The target is a PAS domain-containing protein from Oscillospiraceae.

Target sequence: MGDVTMLNQYFKSVIDQDTAPVVICNVNCTILYMNPSAIRRYKADLTGKNLKDCHNQHSNHMIDQVVAWFQQSTAHNIVYTYHKEKDQRDVYMVALRDDCGSLIGFYEKHEYRKAETMKIYDIGGNENA

Starting nanobody, numbered sequentially along its chain: QVKLEESGGGLVQAGGSLRLSCAASERTFTSYAVAWFRQAPGAEREFVAVISWTGALTYYADSVKGRFTISRDNAKVTVYLQMNNLKREDTAVYFCAVMDLGFPYTEPEDALYWGQGTQVTVSS

In silico complex, binder last:
Amino acid sequence: MGDVTMLNQYFKSVIDQDTAPVVICNVNCTILYMNPSAIRRYKADLTGKNLKDCHNQHSNHMIDQVVAWFQQSTAHNIVYTYHKEKDQRDVYMVALRDDCGSLIGFYEKHEYRKAETMKIYDIGGNENA
Amino acid sequence: QVKLEESGGGLVQAGGSLRLSCAASERTFTSYAVAWFRQAPGAEREFVAVISWTGALTYYADSVKGRFTISRDNAKVTVYLQMNNLKREDTAVYFCAVMDLGFPYTEPEDALYWGQGTQVTVSS
Repeated sequence: MGDVTMLNQYFKSVIDQDTAPVVICNVNCTILYMNPSAIRRYKADLTGKNLKDCHNQHSNHMIDQVVAWFQQSTAHNIVYTYHKEKDQRDVYMVALRDDCGSLIGFYEKHEYRKAETMKIYDIGGNENA
Repeated sequence: QVKLEESGGGLVQAGGSLRLSCAASERTFTSYAVAWFRQAPGAEREFVAVISWTGALTYYADSVKGRFTISRDNAKVTVYLQMNNLKREDTAVYFCAVMDLGFPYTEPEDALYWGQGTQVTVSS
């Protein structure tokens, strides 16, 4: 049990360090967690609010269909939902499941497709000296 | 196509109040989050406030928080911006916008449709 608790800290840190937004919801679309990037993107910590209040009404119908599709099979785990051309960003819904395979929620996964501009190993040193 | 018409702008002294309205031509407006933006002369268009499609969630720019209140009446197909304790810095053309991806997107690039704008001028 101590190992699971420590591993949960590692998982949270991985999510918190992600430069892309992560929004975690239960099956009723309640927002359970937003990483720092999501809070910056959405300009607020919306934890405890319902995701359906955040989206437009027509998008909410599609969210319901995706959740239902995730419920049909444990092989149904990711849906491509949107492309934002200006940001070069792809958005997905990804199923979250317990150890028994039961759907417990989903998260919004964002992927930025722009070329990387960070220098390799940019730690301010004389790496190649 | 949703046509948006802002009204309620005008000249007001500092410390005063105005209420802006954004009325829409189509009931599909009530299925969208709506935001107010403003643009001062020579400046970029900046976010002011956004309201979710049901009216349950609101978000404000720090510069107007506590002074401005966004609300909506979906039966009247209208969104409002109540502006209190107005300051000279609030002088701008105010635009309502239908937000493509909903609440709480706050960038001008996230807008699907724009109104024509209404001038608000705050005198000292």

The structures here are computed rather than measured, so read every effect on binding as a prediction.

## Variant 1: W53Q and F103Y

In the starting design, our first baseline, binder W53 hydrogen-bonds to the target backbone at K52 and H55 and rests against N56 and Q57. Binder F103 lies against target C54, and their backbones hydrogen-bond. How would you rate W53Q with F103Y?

Neutral, the prediction says, so the baseline stays. Binder Q53 keeps only the bond to target H55, and Y103 merely grazes the target. New hydrogen bonds from binder S52 and T54 to target D53 may offset these losses and others around target N56 and Q57.

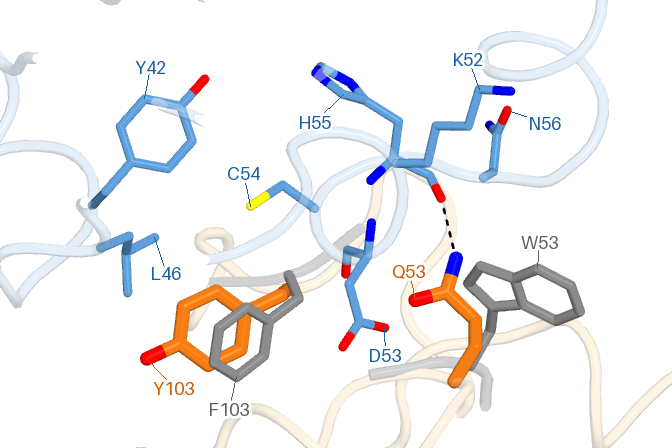
W53Q and F103Y near target Y42, K52, C54 and H55, with old side chains gray, new ones orange and target residues blue. Here and below, any dashes link polar atoms that lie close in one sampled model; some don't hold up in repeat predictions, and the text doesn't count them.

## Variant 2: W53R and F103W

Binder W53 still spans target K52 and H55 to Q57, and binder F103 covers target C54. Does W53R with F103W gain affinity?

Yes, predicted affinity improves, and this becomes the baseline. Binder R53 bonds to the backbone of target K52, while W103 keeps its hold on target C54 and reaches Y42. The larger ring plausibly covers this patch better, though neither edit is tested alone.

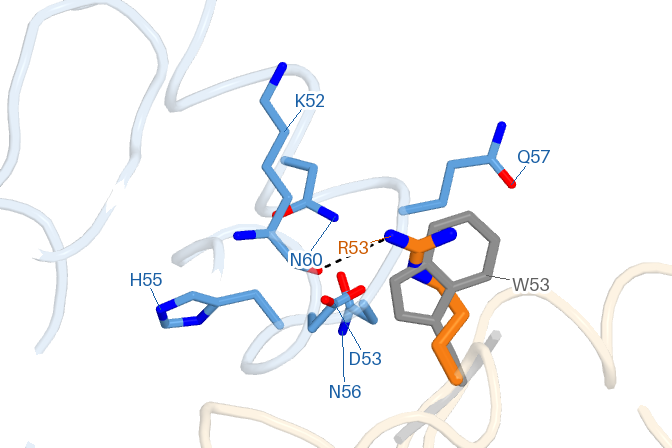
W53R beside target K52, H55, N56 and Q57.

## Variant 3: Y105F

Binder Y105 now hydrogen-bonds to the backbone of target C54. Should you worry that Y105F will wreck binding?

No, it is predicted to enhance binding, and it carries forward. F105 settles against target C54 without the hydrogen bond. Burying a hydroxyl means stripping away its water, and that bond may not have repaid the cost.

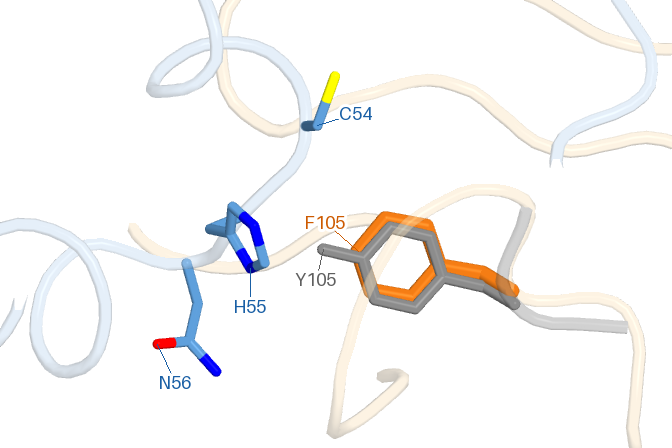
Y105F beside target C54, H55 and N56.

## Variant 4: R53K

In this baseline, binder R53 bonds to the target backbone at K52 and H55 and touches N56. Is the R53K variant predicted to bind more strongly?

No, it is predicted to bind far more weakly, so R53 stays. The variant cannot be placed reliably on the target, leaving no contacts to interpret. Charge alone seems insufficient, perhaps because lysine lacks arginine's broad, flat hydrogen-bonding group.

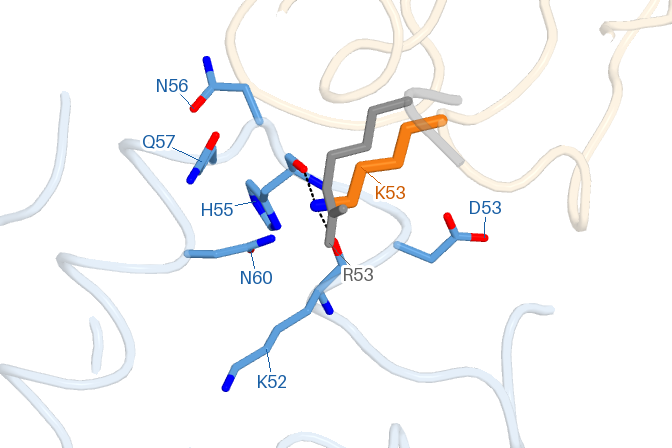
R53K with target K52, H55 and N56.

## Variant 5: R53W and E107D

Binder R53 holds the target backbone at K52 and H55, and binder E107 forms a salt bridge with target K86. How would you rate R53W with E107D?

Beneficial, by prediction, and both edits enter the baseline. The restored W53 keeps those backbone bonds and leans on target Q57. D107 pairs with target K84 as well as K86, although binder E109 loses its bridge to K86. The shorter acid may sit better between the lysines, but either edit could supply the gain.

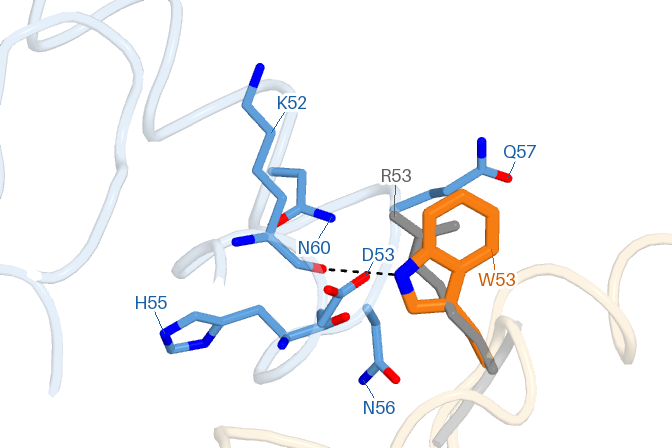
R53W beside target K52, H55 and Q57.

## Variant 6: W53Q and D107E

Binder W53 meets target K52, H55 and Q57, while binder D107 bridges target K84 and K86. Do W53Q and D107E raise affinity?

No, predicted affinity falls sharply, and the baseline holds. Q53 keeps the backbone bonds but leaves target Q57, and E107 reaches only target K86. Binder S31, Y32 and A33 also lose contacts with target N56 and Q57. Variant 1 tolerates W53Q and similar losses, so the cost probably depends on the accompanying changes.

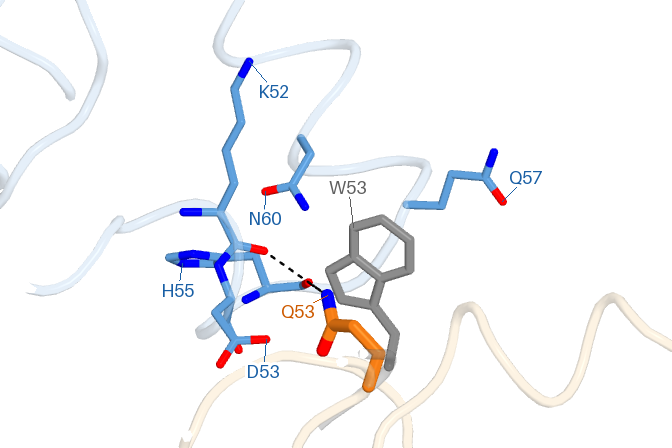
W53Q beside target K52, H55 and Q57.

## Variant 7: M99T and D100T

The backbone of binder M99 hydrogen-bonds to target N56, which binder D100 only brushes. Is there reason to fear M99T with D100T?

Yes, binding is predicted to worsen greatly, and neither edit is kept. T100 takes over the backbone bond as T99 loses steady contact, but binder S31, Y32 and A33 loosen from target N56 and Q57. Threonine branches close to the backbone, so an adjacent pair may reshape this stretch of the binder's CDR3 loop.

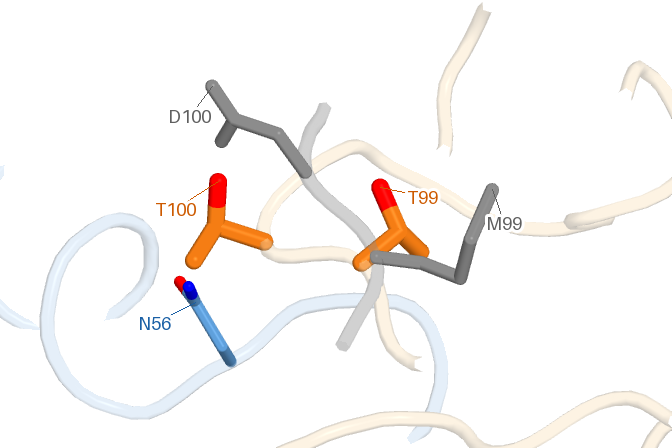
M99T and D100T beside target N56.

## Variant 8: Y32M and Y59I

Binder Y32 rests on target N56, and binder Y59 on target K43. Would you expect stronger binding from Y32M with Y59I?

No, modelled binding is much weaker, so both tyrosines stay. M32 makes no lasting contact, and I59 shifts to target A44. Despite new packing elsewhere, backbone bonds from binder S31, A33 and M99 to target Q57 and N56 disappear. One or both rings may help seat the binder.

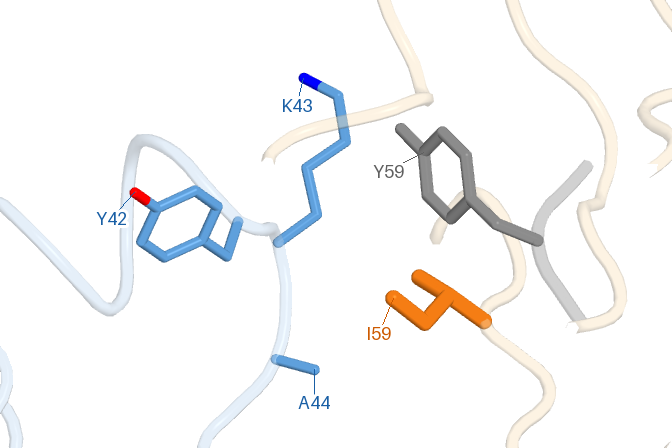
Y59I beside target Y42, K43 and A44.

## Variant 9: F105L and D107T

Binder F105 lies against target C54 and H55, and binder D107 pairs with target K84 and K86. How do F105L and D107T rate together?

Very harmful, according to the prediction, and the baseline is unchanged. Neither new residue stays in touch with the target, and binder A33 and M99 lose their bonds to target N56. Leucine's smaller surface and threonine's lack of charge could both contribute.

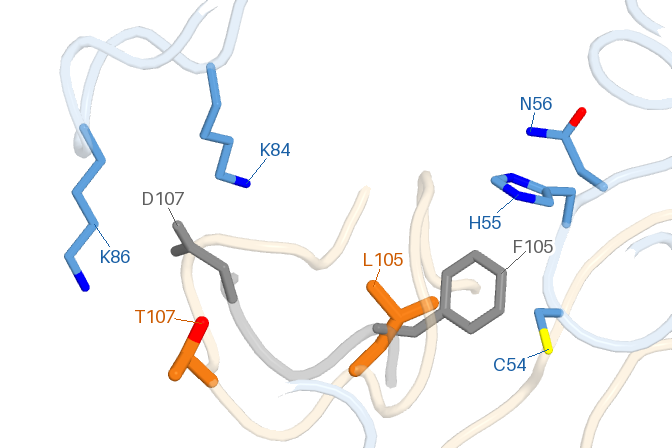
F105L and D107T near target C54, H55, K84 and K86.

## Variant 10: S31A

Binder S31 sits against target Q57, with a hydrogen bond between their backbones and further hydrogen bonding besides. Is S31A an affinity-raising edit?

No, predicted affinity is about the same, so S31 remains. A31 keeps the packing and the backbone bond, which suggests that the serine hydroxyl adds little.

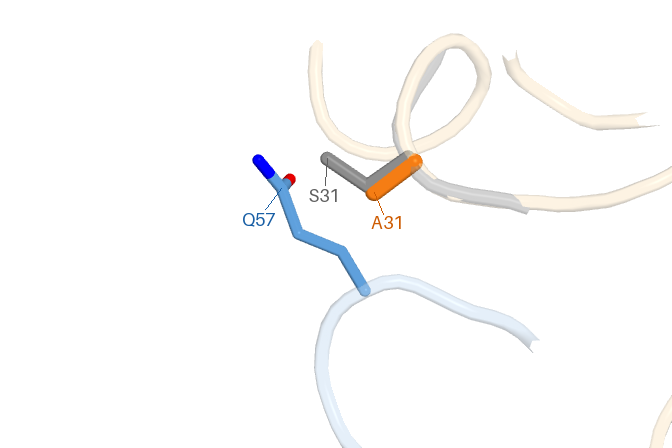
S31A beside target Q57.

## Variant 11: S31G and S52R

Binder S31 holds target Q57, while binder S52 just skims target D53. Should S31G with S52R worry you?

Yes, binding is expected to be far worse, and both edits are dropped. No dependable binding arrangement emerges, so contacts cannot explain the result. Glycine may loosen its loop, or arginine may be too bulky despite the nearby acid.

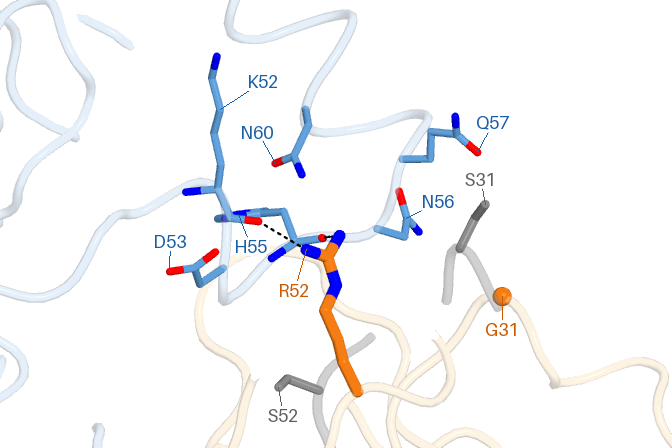
S31G and S52R with target D53, N56 and Q57.

## Variant 12: A56Y and D107Y

Binder A56 hardly reaches target D53, whereas binder D107 bridges target K84 and K86. Is the variant with A56Y and D107Y predicted to bind more tightly?

No, its computed binding is far weaker, and the baseline stands. Y56 only brushes target K49 and D53, and Y107 only grazes target R41. The lost salt bridges are a likely cause, as in variant 9, though neither variant isolates them.

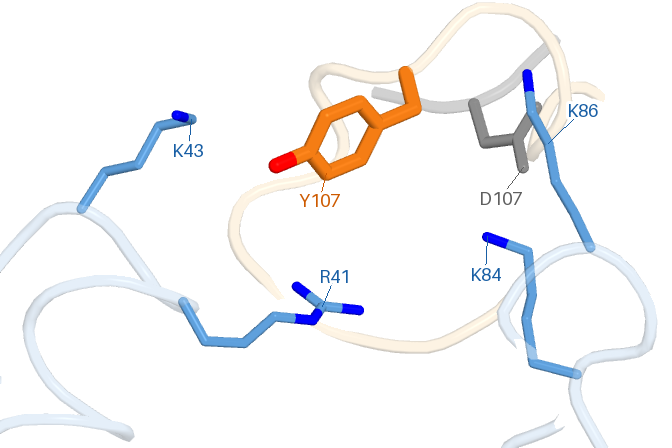
D107Y near target R41, K84 and K86.

## Variant 13: W103E

Binder W103 covers target Y42 and C54 and shares a backbone hydrogen bond with C54. How would you rate W103E?

Severely harmful, the prediction says, so W103 stays. The binder no longer finds a convincing position on the target. A charged carboxylate probably makes a poor replacement for a broad ring on this largely nonpolar patch.

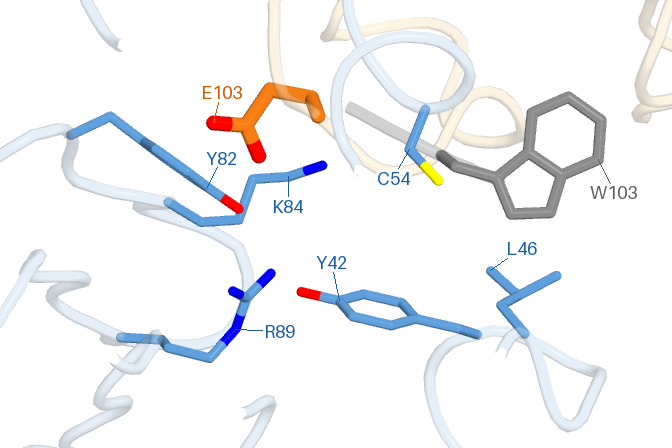
W103E laid onto the baseline's pose, near target Y42, L46, C54 and Y82.

## Variant 14: L57D and L101F

Binder L57 touches target D53 and C54. Binder L101 rests on target Y82 and bonds through its backbone to target H55. Do L57D and L101F bring a gain in affinity?

No, they greatly reduce predicted affinity and are set aside. D57 trades its packing for a salt bridge with target K49, and F101 keeps target Y82 but loses the H55 bond. Binder W53 also loses its bond to target K52. The new bridge may not compensate for lost packing and an acid placed near target D53.

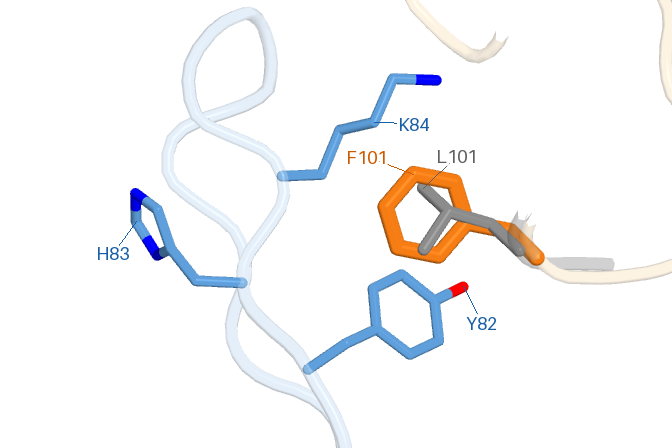
L101F beside target Y82, H83 and K84.

## Variant 15: T54S

Binder T54 makes only glancing contact with target D53. Might T54S ruin binding?

No, it is expected to strengthen binding, and it joins the baseline. S54 hydrogen-bonds to target D53, and binder A56 closes against the same residue. Binder W53 loses its bond to target H55, and binder P104 leaves target Y42. Removing threonine's methyl group may let the hydroxyl turn toward the acid, outweighing those losses.

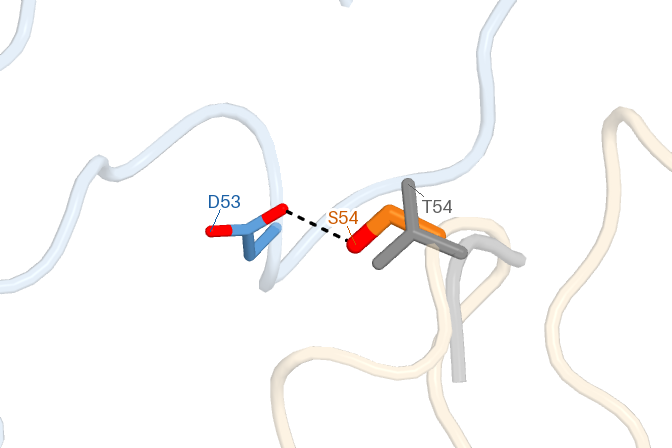
T54S beside target D53.

## Variant 16: L57V and L101W

Binder L57 now nestles among target L46, D53 and C54, and binder L101 lies against target Y82 and K84. Is stronger binding predicted for L57V with L101W?

No, much weaker binding is predicted, so both leucines remain. V57 scarcely reaches the target, and W101 retains target Y82 but not K84. Valine may be too short for its site, tryptophan too bulky for its own, or both.

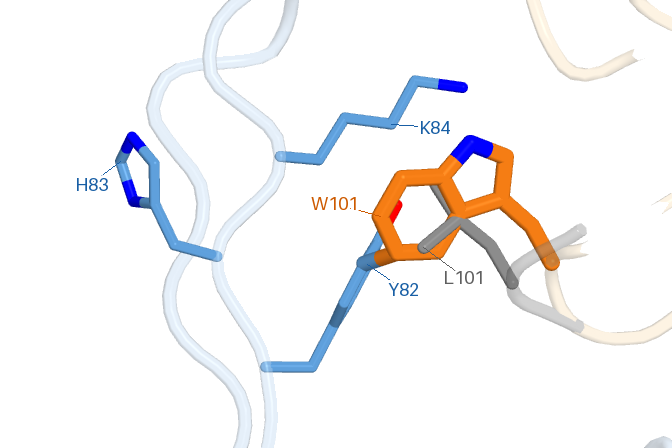
L101W beside target Y82, H83 and K84.

## Variant 17: L57P and G102S

Binder L57 contacts target L46, D53 and C54, while binder G102 lightly touches target C54 and H55. What rating would you give L57P with G102S?

Harmful, by prediction, and the baseline is retained. S102 gains packing against target H55 and a hydrogen bond to Y82, but P57 holds only target D53. Binder A56 and L101 lose some packing too, and together these losses may outweigh the new contacts.

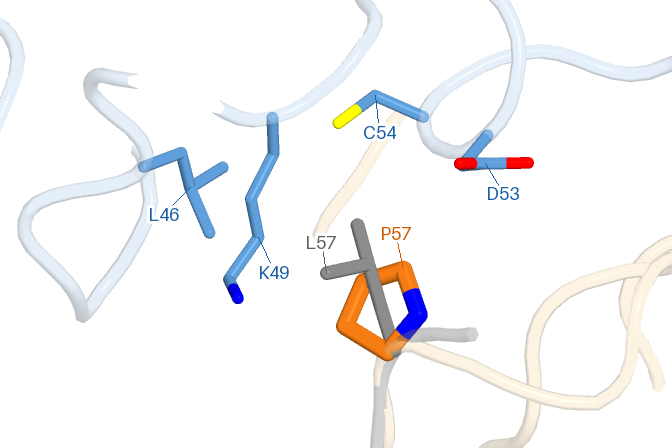
L57P near target L46, K49, D53 and C54.

## Variant 18: Y32D and W53H

Binder Y32 lies on target N56, and binder W53 bonds to the backbone of target K52 while leaning on Q57. Do Y32D and W53H improve affinity?

No, predicted affinity drops steeply, and neither edit carries forward. D32 makes only faint contact, and H53 keeps the bond to target K52 but leaves Q57. Binder A33 and M99 lose their bonds to target N56, though binder D100 gains one. The smaller side chains probably support this region less well.

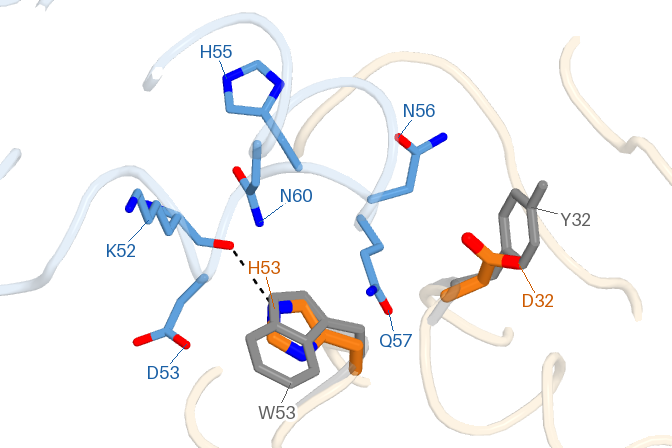
Y32D and W53H near target K52, N56 and Q57.

## What the predictions favor

The best design is variant 15, which carries T54S, F103W, Y105F and E107D and is predicted to bind far better than the start.

Final sequence: QVKLEESGGGLVQAGGSLRLSCAASERTFTSYAVAWFRQAPGAEREFVAVISWSGALTYYADSVKGRFTISRDNAKVTVYLQMNNLKREDTAVYFCAVMDLGWPFTDPEDALYWGQGTQVTVSS

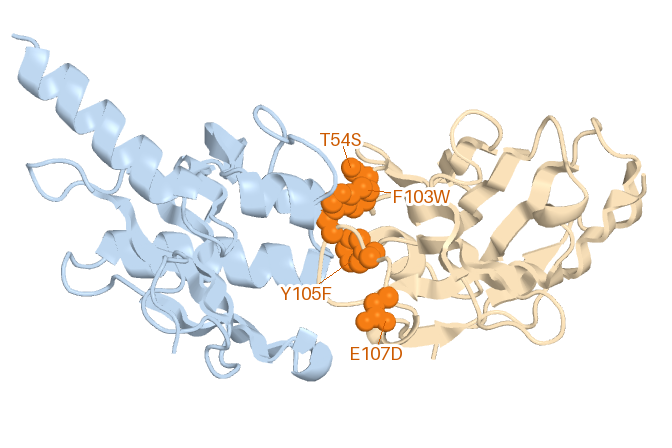
The whole final complex, with the target pale blue, the binder pale orange and the side chains that differ from the start as orange spheres.

The predictions favor a binder that wraps the target stretch from K52 to Q57. Around target C54 they favor nonpolar side chains: binder W103 reaching target Y42, binder F105 without a hydroxyl, and binder L57 reaching target L46. Binder L101 covers target Y82, and binder Y59 rests on target K43.

Among polar contacts, they favor a small hydroxyl at binder 54 for target D53, and an aspartate at binder 107 for target K84 and K86, supported by binder D110. Binder 53 does well with a large, flat hydrogen-bond donor, tryptophan or arginine. Binder Y32 and the backbones of S31, A33 and M99 hold target N56 and Q57, with alanine tolerated at 31.

The clearest things to avoid in the binder are lysine at 53 and glutamate at 103. Paired edits, where blame is less certain, also argue against removing the charge at 107, replacing Y32 or L57, enlarging L101, or placing threonines at 99 and 100.